The target was the Arm DNA-binding domain-containing protein from Alistipes.

Target sequence: MKRTTFSVVFFCKKTKLTKKGTAPIYARITTSGRSTEIYTQCRIEPEHWNQRLERCMLRDPVSTQINGILATYRTNILAAYG

Starting antibody Fv, numbered sequentially along each chain: VH: QVQLVQSGAEVKKPGSSVKVSCKASGGAIKYLTISWVRQAPGQGLEWMGWILSTVDMSNYAQKFQGRVIITADESSNTAYMELNSLKSEDTAVYYCAKWGFRFAGPGSESLVLYLDIWGQGTMVTVSS VL: DIVLTQTPLSLPVSLGDQASISCRSSQSPQNIFAFNYVHWYLQKPGQSPKLLIYKTSNRASGVPDRFSGSGSGTDFTLKISRVEAEDLGVYFCSQGLLPFIETFGAGTKLELK

The predicted pose of the binder on its target:
Amino acid sequence: MKRTTFSVVFFCKKTKLTKKGTAPIYARITTSGRSTEIYTQCRIEPEHWNQRLERCMLRDPVSTQINGILATYRTNILAAYG
Amino acid sequence: QVQLVQSGAEVKKPGSSVKVSCKASGGAIKYLTISWVRQAPGQGLEWMGWILSTVDMSNYAQKFQGRVIITADESSNTAYMELNSLKSEDTAVYYCAKWGFRFAGPGSESLVLYLDIWGQGTMVTVSS
Amino acid sequence: DIVLTQTPLSLPVSLGDQASISCRSSQSPQNIFAFNYVHWYLQKPGQSPKLLIYKTSNRASGVPDRFSGSGSGTDFTLKISRVEAEDLGVYFCSQGLLPFIETFGAGTKLELK
Repeated sequence: MKRTTFSVVFFCKKTKLTKKGTAPIYARITTSGRSTEIYTQCRIEPEHWNQRLERCMLRDPVSTQINGILATYRTNILAAYG
Repeated sequence: QVQLVQSGAEVKKPGSSVKVSCKASGGAIKYLTISWVRQAPGQGLEWMGWILSTVDMSNYAQKFQGRVIITADESSNTAYMELNSLKSEDTAVYYCAKWGFRFAGPGSESLVLYLDIWGQGTMVTVSS
Repeated sequence: DIVLTQTPLSLPVSLGDQASISCRSSQSPQNIFAFNYVHWYLQKPGQSPKLLIYKTSNRASGVPDRFSGSGSGTDFTLKISRVEAEDLGVYFCSQGLLPFIETFGAGTKLELK
């Protein structure tokens, strides 16, 4: 049985909301109880972010790119873990 | 097909500013991620920054931070790059380019990002 | 910061020759927070750069199969099996560690002897 824990969670940091109505998306990476956060370079209007699904809910080309960027981060981070 | 058409050549004095335009056609600028890349005479390519205006996303290369302003105007379908406090070493061709993307493979949600459509370039000459 | 080192900087050829261009990245394989894709662009004389190869080995639309890319880790190669006149110009490798950021190599000028 493996003893290591590893997770990647994307979240919208609403405490950094700007006057233009967008907030940055961060990745929280946790390994064996230690966490770090990285800025993904992506922003979203918080009402279009679904935290349970960890994705933008709109289906326009911008949201498609953001969701794809987040998936790319996840893939690369998971590949490095294994 | 998206096309990017840039403003004409400019001659500037040191200490002044330049604002280069990049008009998009065949697609709405608000859905395009636009980068600016420059090329000094006989030199390679140097990335300056990018914008995706719909969601207020942008980033600048550290070398240009504080001197470059990249904007987009949705009503004119045009992106702009303004470079302030010009020096002779800023003499270059300035390109705008849009990012394209593909899925990384079958069934993948991951993206591969690359610069797929480039403007024709704008020569900016900085001389006393 | 990534440094991409291209060799050679100038590559004189005769038409019909095989050409090989190398790109080496200073990027650590342990950088798990970055995009690692290497692309190749061709800038023909008097023109803007154009995408040639994306994600190491995939030819862009309309690129002939005499162009091939390979590599892994920090070492990448572009090959032309039989150089034609339309292939002359400057080849740039690129790599982006974050979305929408590109670092470019210094370029390799493919030119006639």

All structures and binding effects here were computed, not measured.

The first mutant combined VH M57→E and L111→I. M57 had rested against target C42, R43 and I66, and L111 against target Q65 and G68, with a backbone hydrogen bond to T72. Computed binding went down sharply. The pose shifted, E57 traded target C42 and I66 for a hydrogen bond to Y39, and I111 exchanged target Q65 for I69. A charge may have suited the methionine's partly nonpolar site poorly. The starting Fv remained the working design.

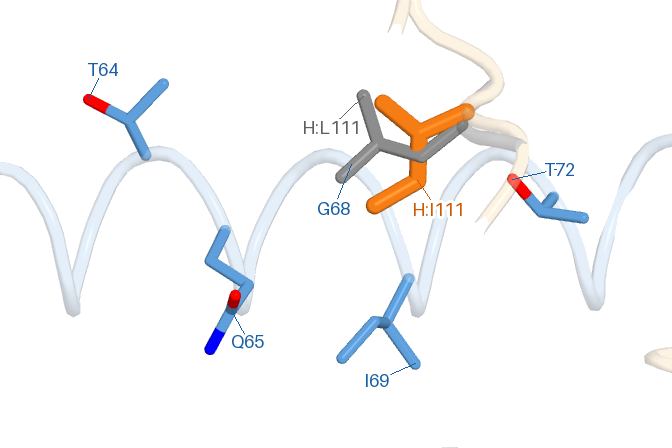
VH L111→I is shown near target Q65, G68, I69 and T72, with the old side chain gray, the new one orange and target residues blue. Each close-up shows one of several predicted models, with close polar atoms joined by dashes; the text follows the consensus of the predictions, so the two can differ.

Next came VH D56→G with VL F33→W and Y37→F. D56 had formed a salt bridge with target K20, F33 had touched target I29 and I38, and Y37 had no lasting contact. Computed binding fell steeply. No reliable pose emerged, so contacts could not show which substitution was responsible.

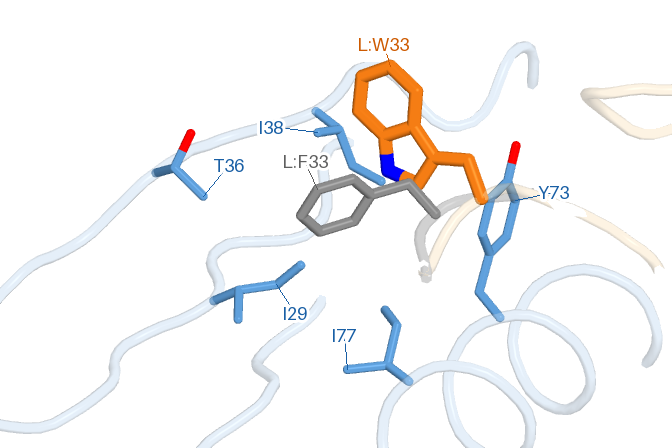
VL F33→W is overlaid on the earlier pose, near target I29, I38 and Y73.

VH F101→Y and S110→P altered a ring lying against target T64 and Q65 and a serine that touched target T72 and hydrogen-bonded to T75. Computed binding held level, and neither was kept. Tyrosine preserved the ring's contacts, while proline lost the hydrogen bond and only grazed T72, suggesting that this bond was dispensable.

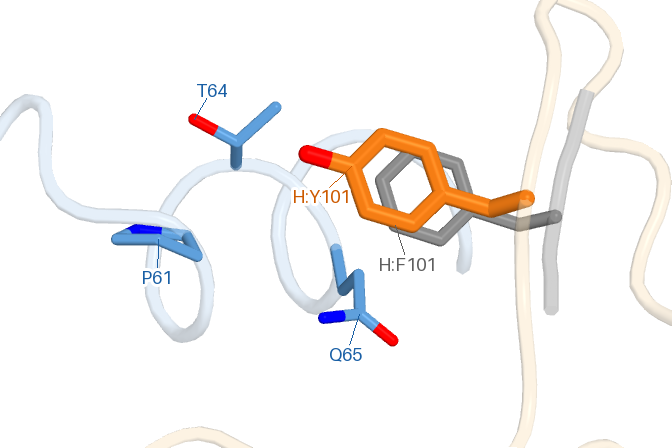
VH F101→Y is shown with target P61, T64 and Q65.

VH F101→Y was then paired with L111→I, at two positions that both contacted target Q65. Computed binding went up, and this became the working design. Y101 stayed on Q65, while I111 met target G68 and I69 and kept its backbone bond to T72. Isoleucine may have fitted this helix better, though neither substitution was tested alone. The result also pointed to VH M57→E as the first mutant's likelier problem.

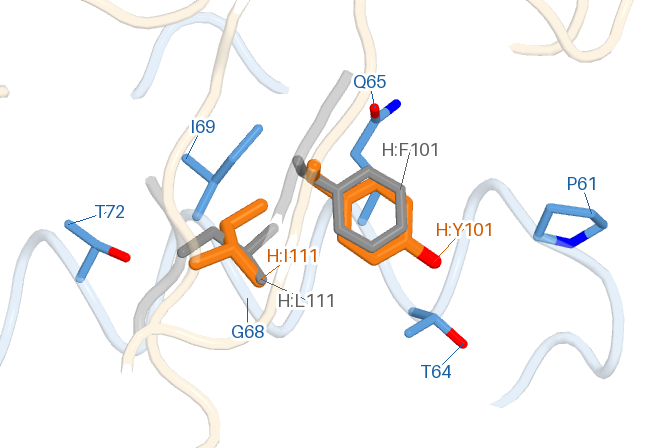
VH L111→I and F101→Y appear beside target Q65, G68, I69 and T72.

In VH S53→R with S110→I, the first serine had no regular partner, while the second touched target T72 and hydrogen-bonded to T75 and the A71 backbone. Computed binding was essentially unchanged, and the working design stood. R53 found no partner either, and I110 leaned on T72 and T75. New nonpolar contacts perhaps offset the loss of those bonds and of the salt bridge from VH E109 to target R55.

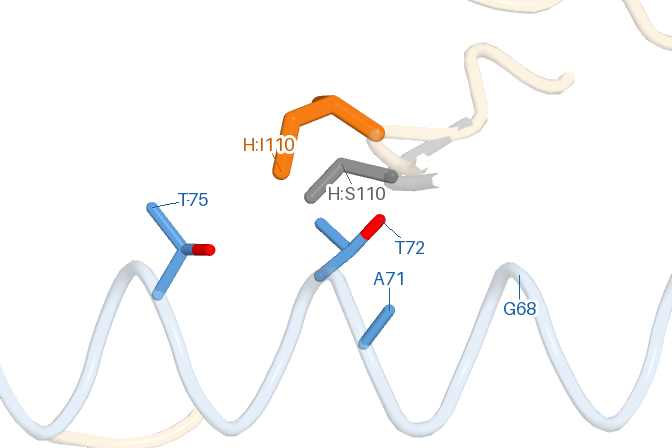
VH S110→I is drawn with target A71, T72 and T75.

Another mutant carried VH T54→H, S110→F and I111→V. T54 had touched target V62, while S110 and I111 lay along the target helix from G68 to T75. Computed binding went down, so all were dropped. H54 and V111 kept their predecessors' contacts, but F110 lost serine's hydrogen bonds and the VH E109 salt bridge disappeared. Those losses had just been tolerated, so the contacts did not fully explain the decline.

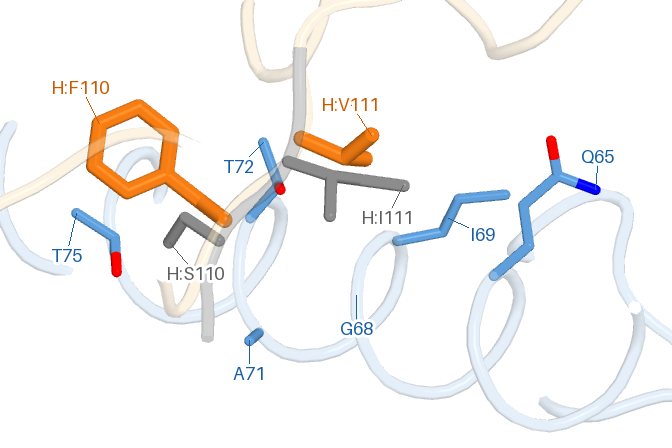
VH I111→V and S110→F are shown with target G68, I69, T72 and T75.

VH M57→I and I111→F came with VL L98→P. M57 had contacted target C42 and R43, I111 had lain on target G68 and I69, and L98 had brushed target Y73. A large drop in computed binding ruled the set out. P98 settled against Y73, but I57 lost C42 and F111 lost both I69 and the backbone bond to target T72. Hydrophobicity was probably insufficient without a matching shape.

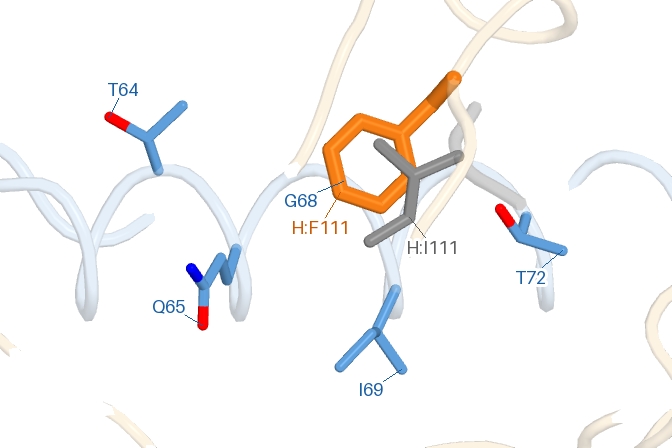
VH I111→F appears with target Q65, G68, I69 and T72.

VH Y31→N and V55→L changed two residues that touched target V62. Computed binding rose, and both entered the working design. N31 retained that contact, while L55 added target I66 and a backbone hydrogen bond to T22. VH M57 also regained I66. Leucine's longer reach plausibly filled out this nonpolar patch, although its share could not be separated from asparagine's.

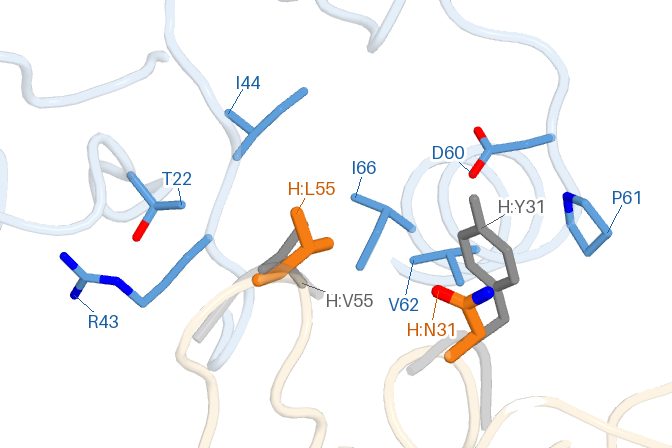
VH V55→L and Y31→N are drawn with target T22, V62 and I66.

VL I32→L and L98→E replaced residues resting on target A80 and Q41, respectively. Computed binding barely moved, and neither was adopted. L32 switched to target Y81 and E98 hydrogen-bonded to Q41, apparently exchanging contacts of similar worth.

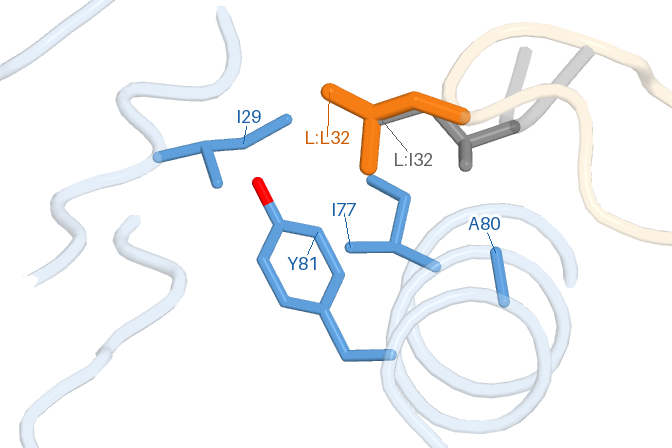
VL I32→L is shown near target I77, A80 and Y81.

VH W99→V and S110→P were joined by VL I101→K. Only the serine had consistently engaged the target, at A71, T72 and T75. Computed binding went up, making this the working design. P110 sat against A71 without hydrogen bonds, V99 and K101 made no lasting contact, and VH Y101 and F103 gained target T64. Proline restricts the backbone and valine takes far less room than tryptophan, so the loops may have settled differently, but no single substitution could be credited.

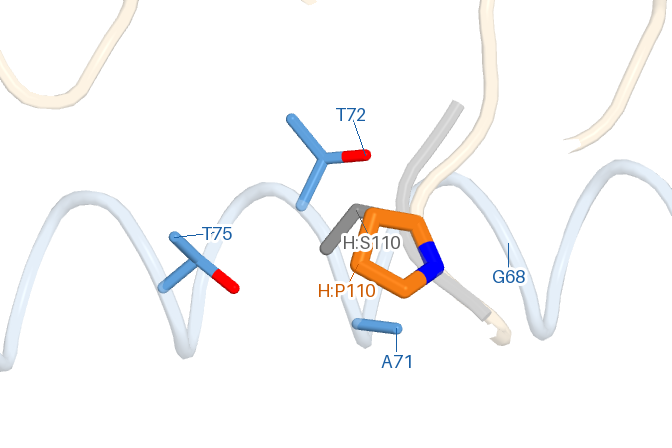
VH S110→P appears beside target A71, T72 and T75.

VH L55→Y, Y101→R and I111→L followed. L55 had covered target V62 and I66, Y101 target T64 and Q65, and I111 target Q65, G68 and I69. Computed binding plunged, and the mutant was discarded. Y55 touched more of the target, adding T22 and R43 through E45, but R101 barely reached it, and L111 lost I69 and the backbone bond to target T72. Poorer contact with the helix may have outweighed the additions.

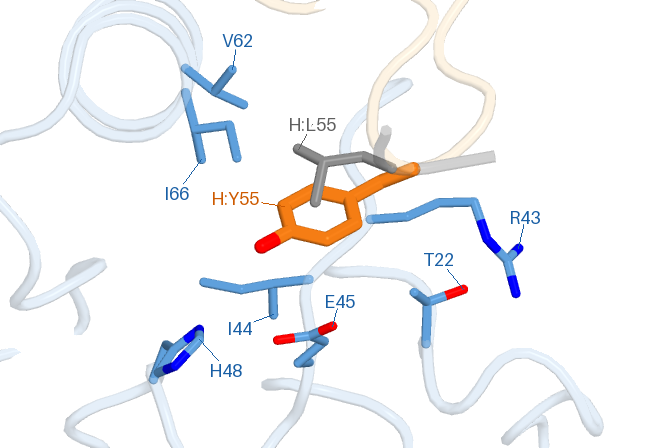
VH L55→Y is drawn with target R43, I44, E45, V62 and I66.

VH D56→G and L113→F involved residues lying against target K20 and I69, respectively. With computed binding about the same, the working design stayed. G56 only skimmed target K20 and R43, while F113 kept I69 and added target Q65. The aspartate seemed expendable here, casting suspicion on the second mutant's VL substitutions.

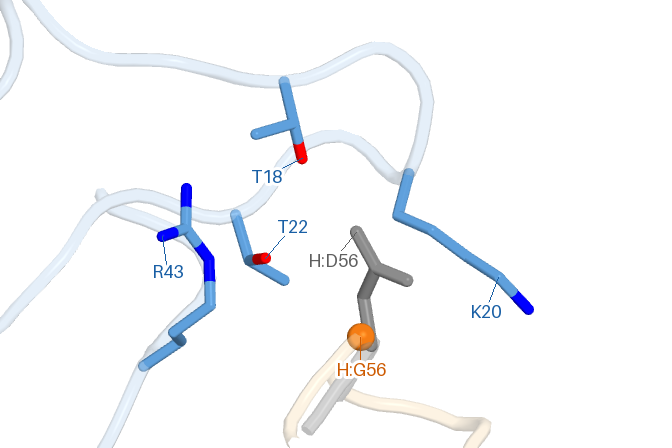
VH D56→G is shown near target K20, T22 and R43.

VH M57→W and I111→H replaced the methionine on target C42, R43 and I66 and the isoleucine on target Q65, G68 and I69. Computed binding went far down, and both were set aside. The Fv took a different pose, with W57 against target I29, I38, I77, A80 and Y81, and H111 on I38. The rings may not have fitted the original sites.

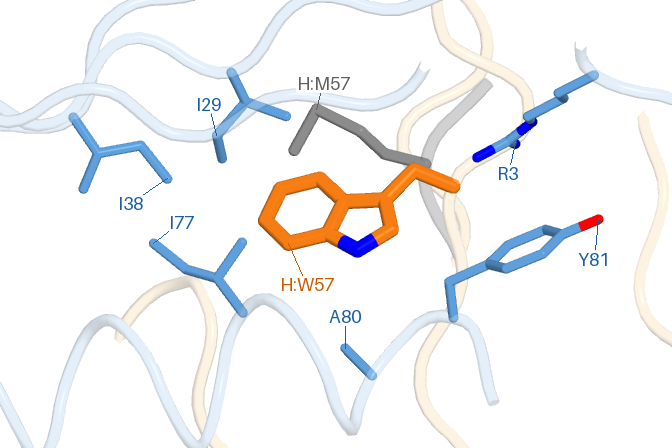
VH M57→W is shown near target I29, I38, I77 and Y81, with the old binder overlaid on the new pose.

The next mutant had VH V99→H and Y101→F plus VL A34→V. V99 had no stable contact, Y101 lay on target T64 and Q65, and A34 made a backbone hydrogen bond to target N76. Computed binding stayed flat, and nothing was carried forward. H99 remained unengaged, F101 kept both contacts and added target P61, and V34 preserved the bond. At VH 101, the ring probably mattered more than the hydroxyl.

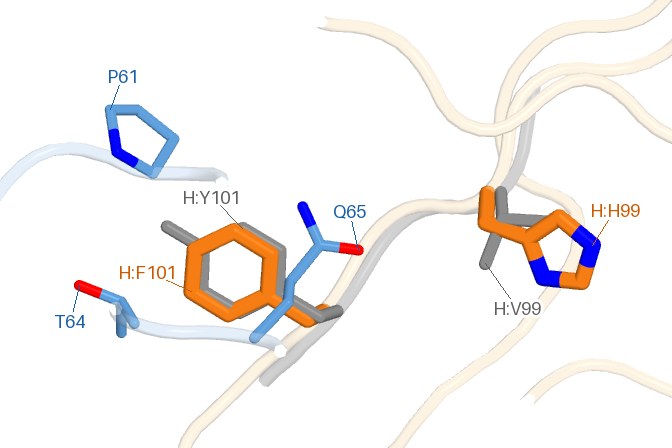
VH Y101→F and V99→H appear with target P61, T64 and Q65.

VH L55→Q was combined with VL F100→S. The leucine had contacted target V62 and I66, and the phenylalanine target I69. Computed binding dropped heavily, leaving the working design in place. Q55 merely brushed target K20, S100 had no regular partner, and VH N31 and T54 lost V62. Polar side chains likely made poor covers for these nonpolar residues.

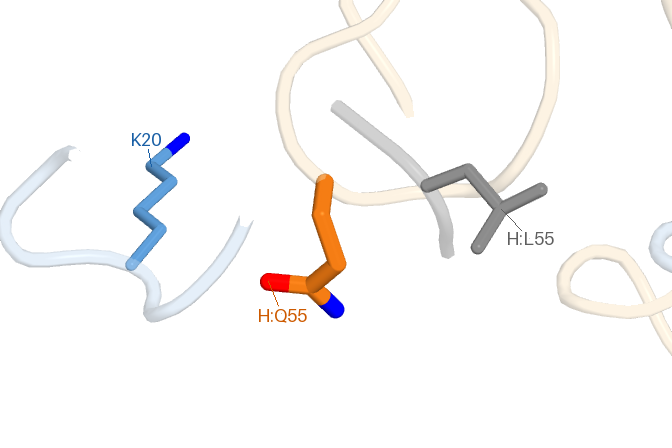
VH L55→Q is drawn near target K20, with the old binder superimposed on the new pose.

In VH Y101→P with VL I32→S, the tyrosine had lain against target T64 and Q65, and the isoleucine against target N76 and I77, with a backbone bond to N76. Computed binding went down by a wide margin, and neither was retained. Without a dependable pose, the loss of two large side chains remained only a possible explanation.

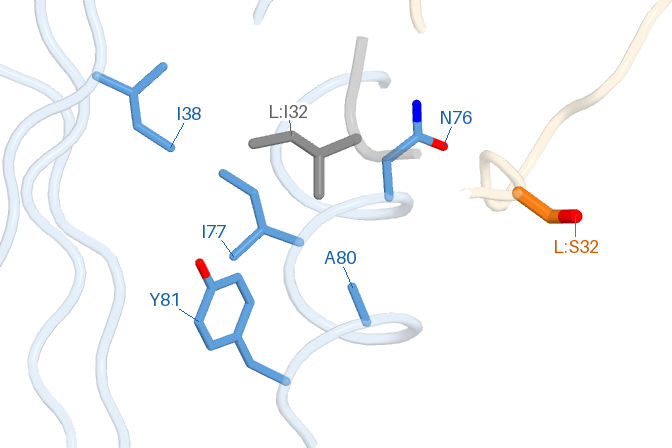
VL I32→S is overlaid on the earlier pose, beside target N76, I77 and A80.

VH I111→V came with VL Q30→L and A34→V. I111 had touched target Q65, G68 and I69, Q30 had grazed target A80, and A34 had bonded to target N76. Computed binding held steady, as did the working design. V111 lost Q65 but kept G68, I69 and the bond to target T72, adding a backbone-to-backbone bond with G68. L30 skimmed target A79 and A80, and V34 kept its bond. Valine, branched near the backbone like isoleucine, seemed an adequate stand-in here.

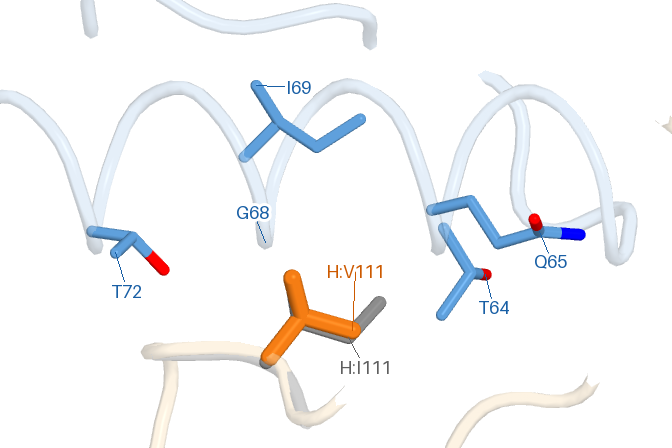
VH I111→V is shown with target Q65, G68, I69 and T72.

VH L55→R was tried with VL F33→W and L98→F. L55 had rested on target V62 and I66, F33 on target I38 and Y73, and L98 on target I69, T72 and Y73. Computed binding fell sharply, and the mutant was rejected. Its pose was too uncertain to interpret, though a charge on a nonpolar patch or the extra VL bulk could have contributed.

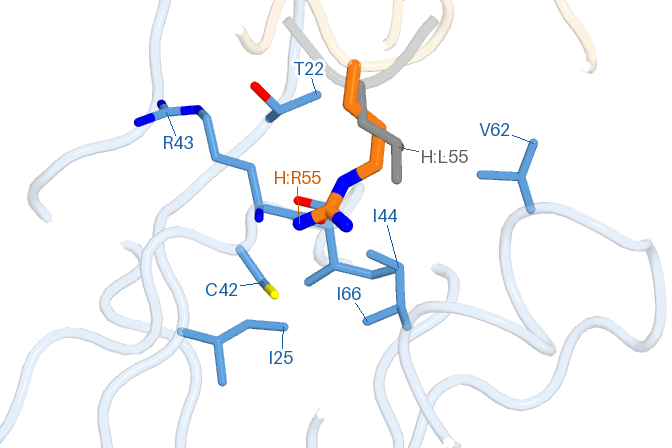
VH L55→R is placed on the earlier pose, near target R43, V62 and I66.

The best design carried VH Y31→N, V55→L, W99→V, F101→Y, S110→P and L111→I, plus VL I101→K. Its computed binding was far above the starting Fv's, and its interface was predicted with confidence.

Final sequence: VH: QVQLVQSGAEVKKPGSSVKVSCKASGGAIKNLTISWVRQAPGQGLEWMGWILSTLDMSNYAQKFQGRVIITADESSNTAYMELNSLKSEDTAVYYCAKVGYRFAGPGSEPIVLYLDIWGQGTMVTVSS VL: DIVLTQTPLSLPVSLGDQASISCRSSQSPQNIFAFNYVHWYLQKPGQSPKLLIYKTSNRASGVPDRFSGSGSGTDFTLKISRVEAEDLGVYFCSQGLLPFKETFGAGTKLELK

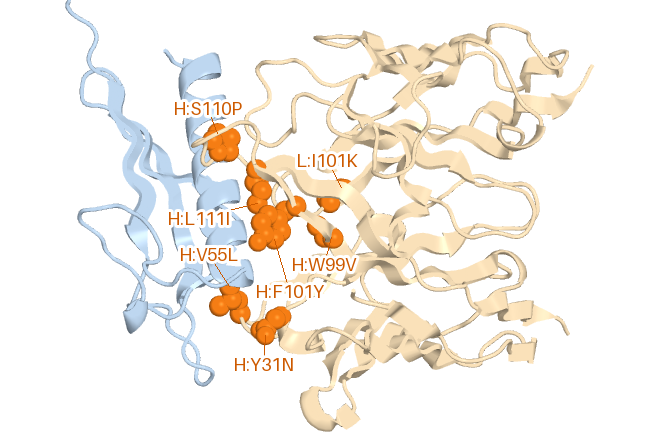
The final complex is shown with the target pale blue, the binder pale orange and the substituted side chains as orange spheres.

Overall, the predictions favored close nonpolar cover of the target's helical surface from V62 to I77. On VH, that meant leucine at 55 over target V62 and I66, methionine at 57 against target C42, R43 and I66, and an aromatic ring at 101 beside target T64 and Q65. Isoleucine, or possibly valine, suited VH 111, meeting target G68 and I69 with a backbone bond to T72, while VH 110 needed no hydroxyl. On VL, nonpolar F33, L98, P99 and F100 covered target I38, I69 and Y73, and positions 32 and 34 made backbone bonds to target N76.

Although every substitution was tested alongside others, the predictions argued against polar, charged or aromatic replacements at VH 55, exchanging VH M57, arginine or proline at VH 101, and rings at VH 111. They likewise disfavored tryptophan at VL 33 and serine at VL 32 or 100.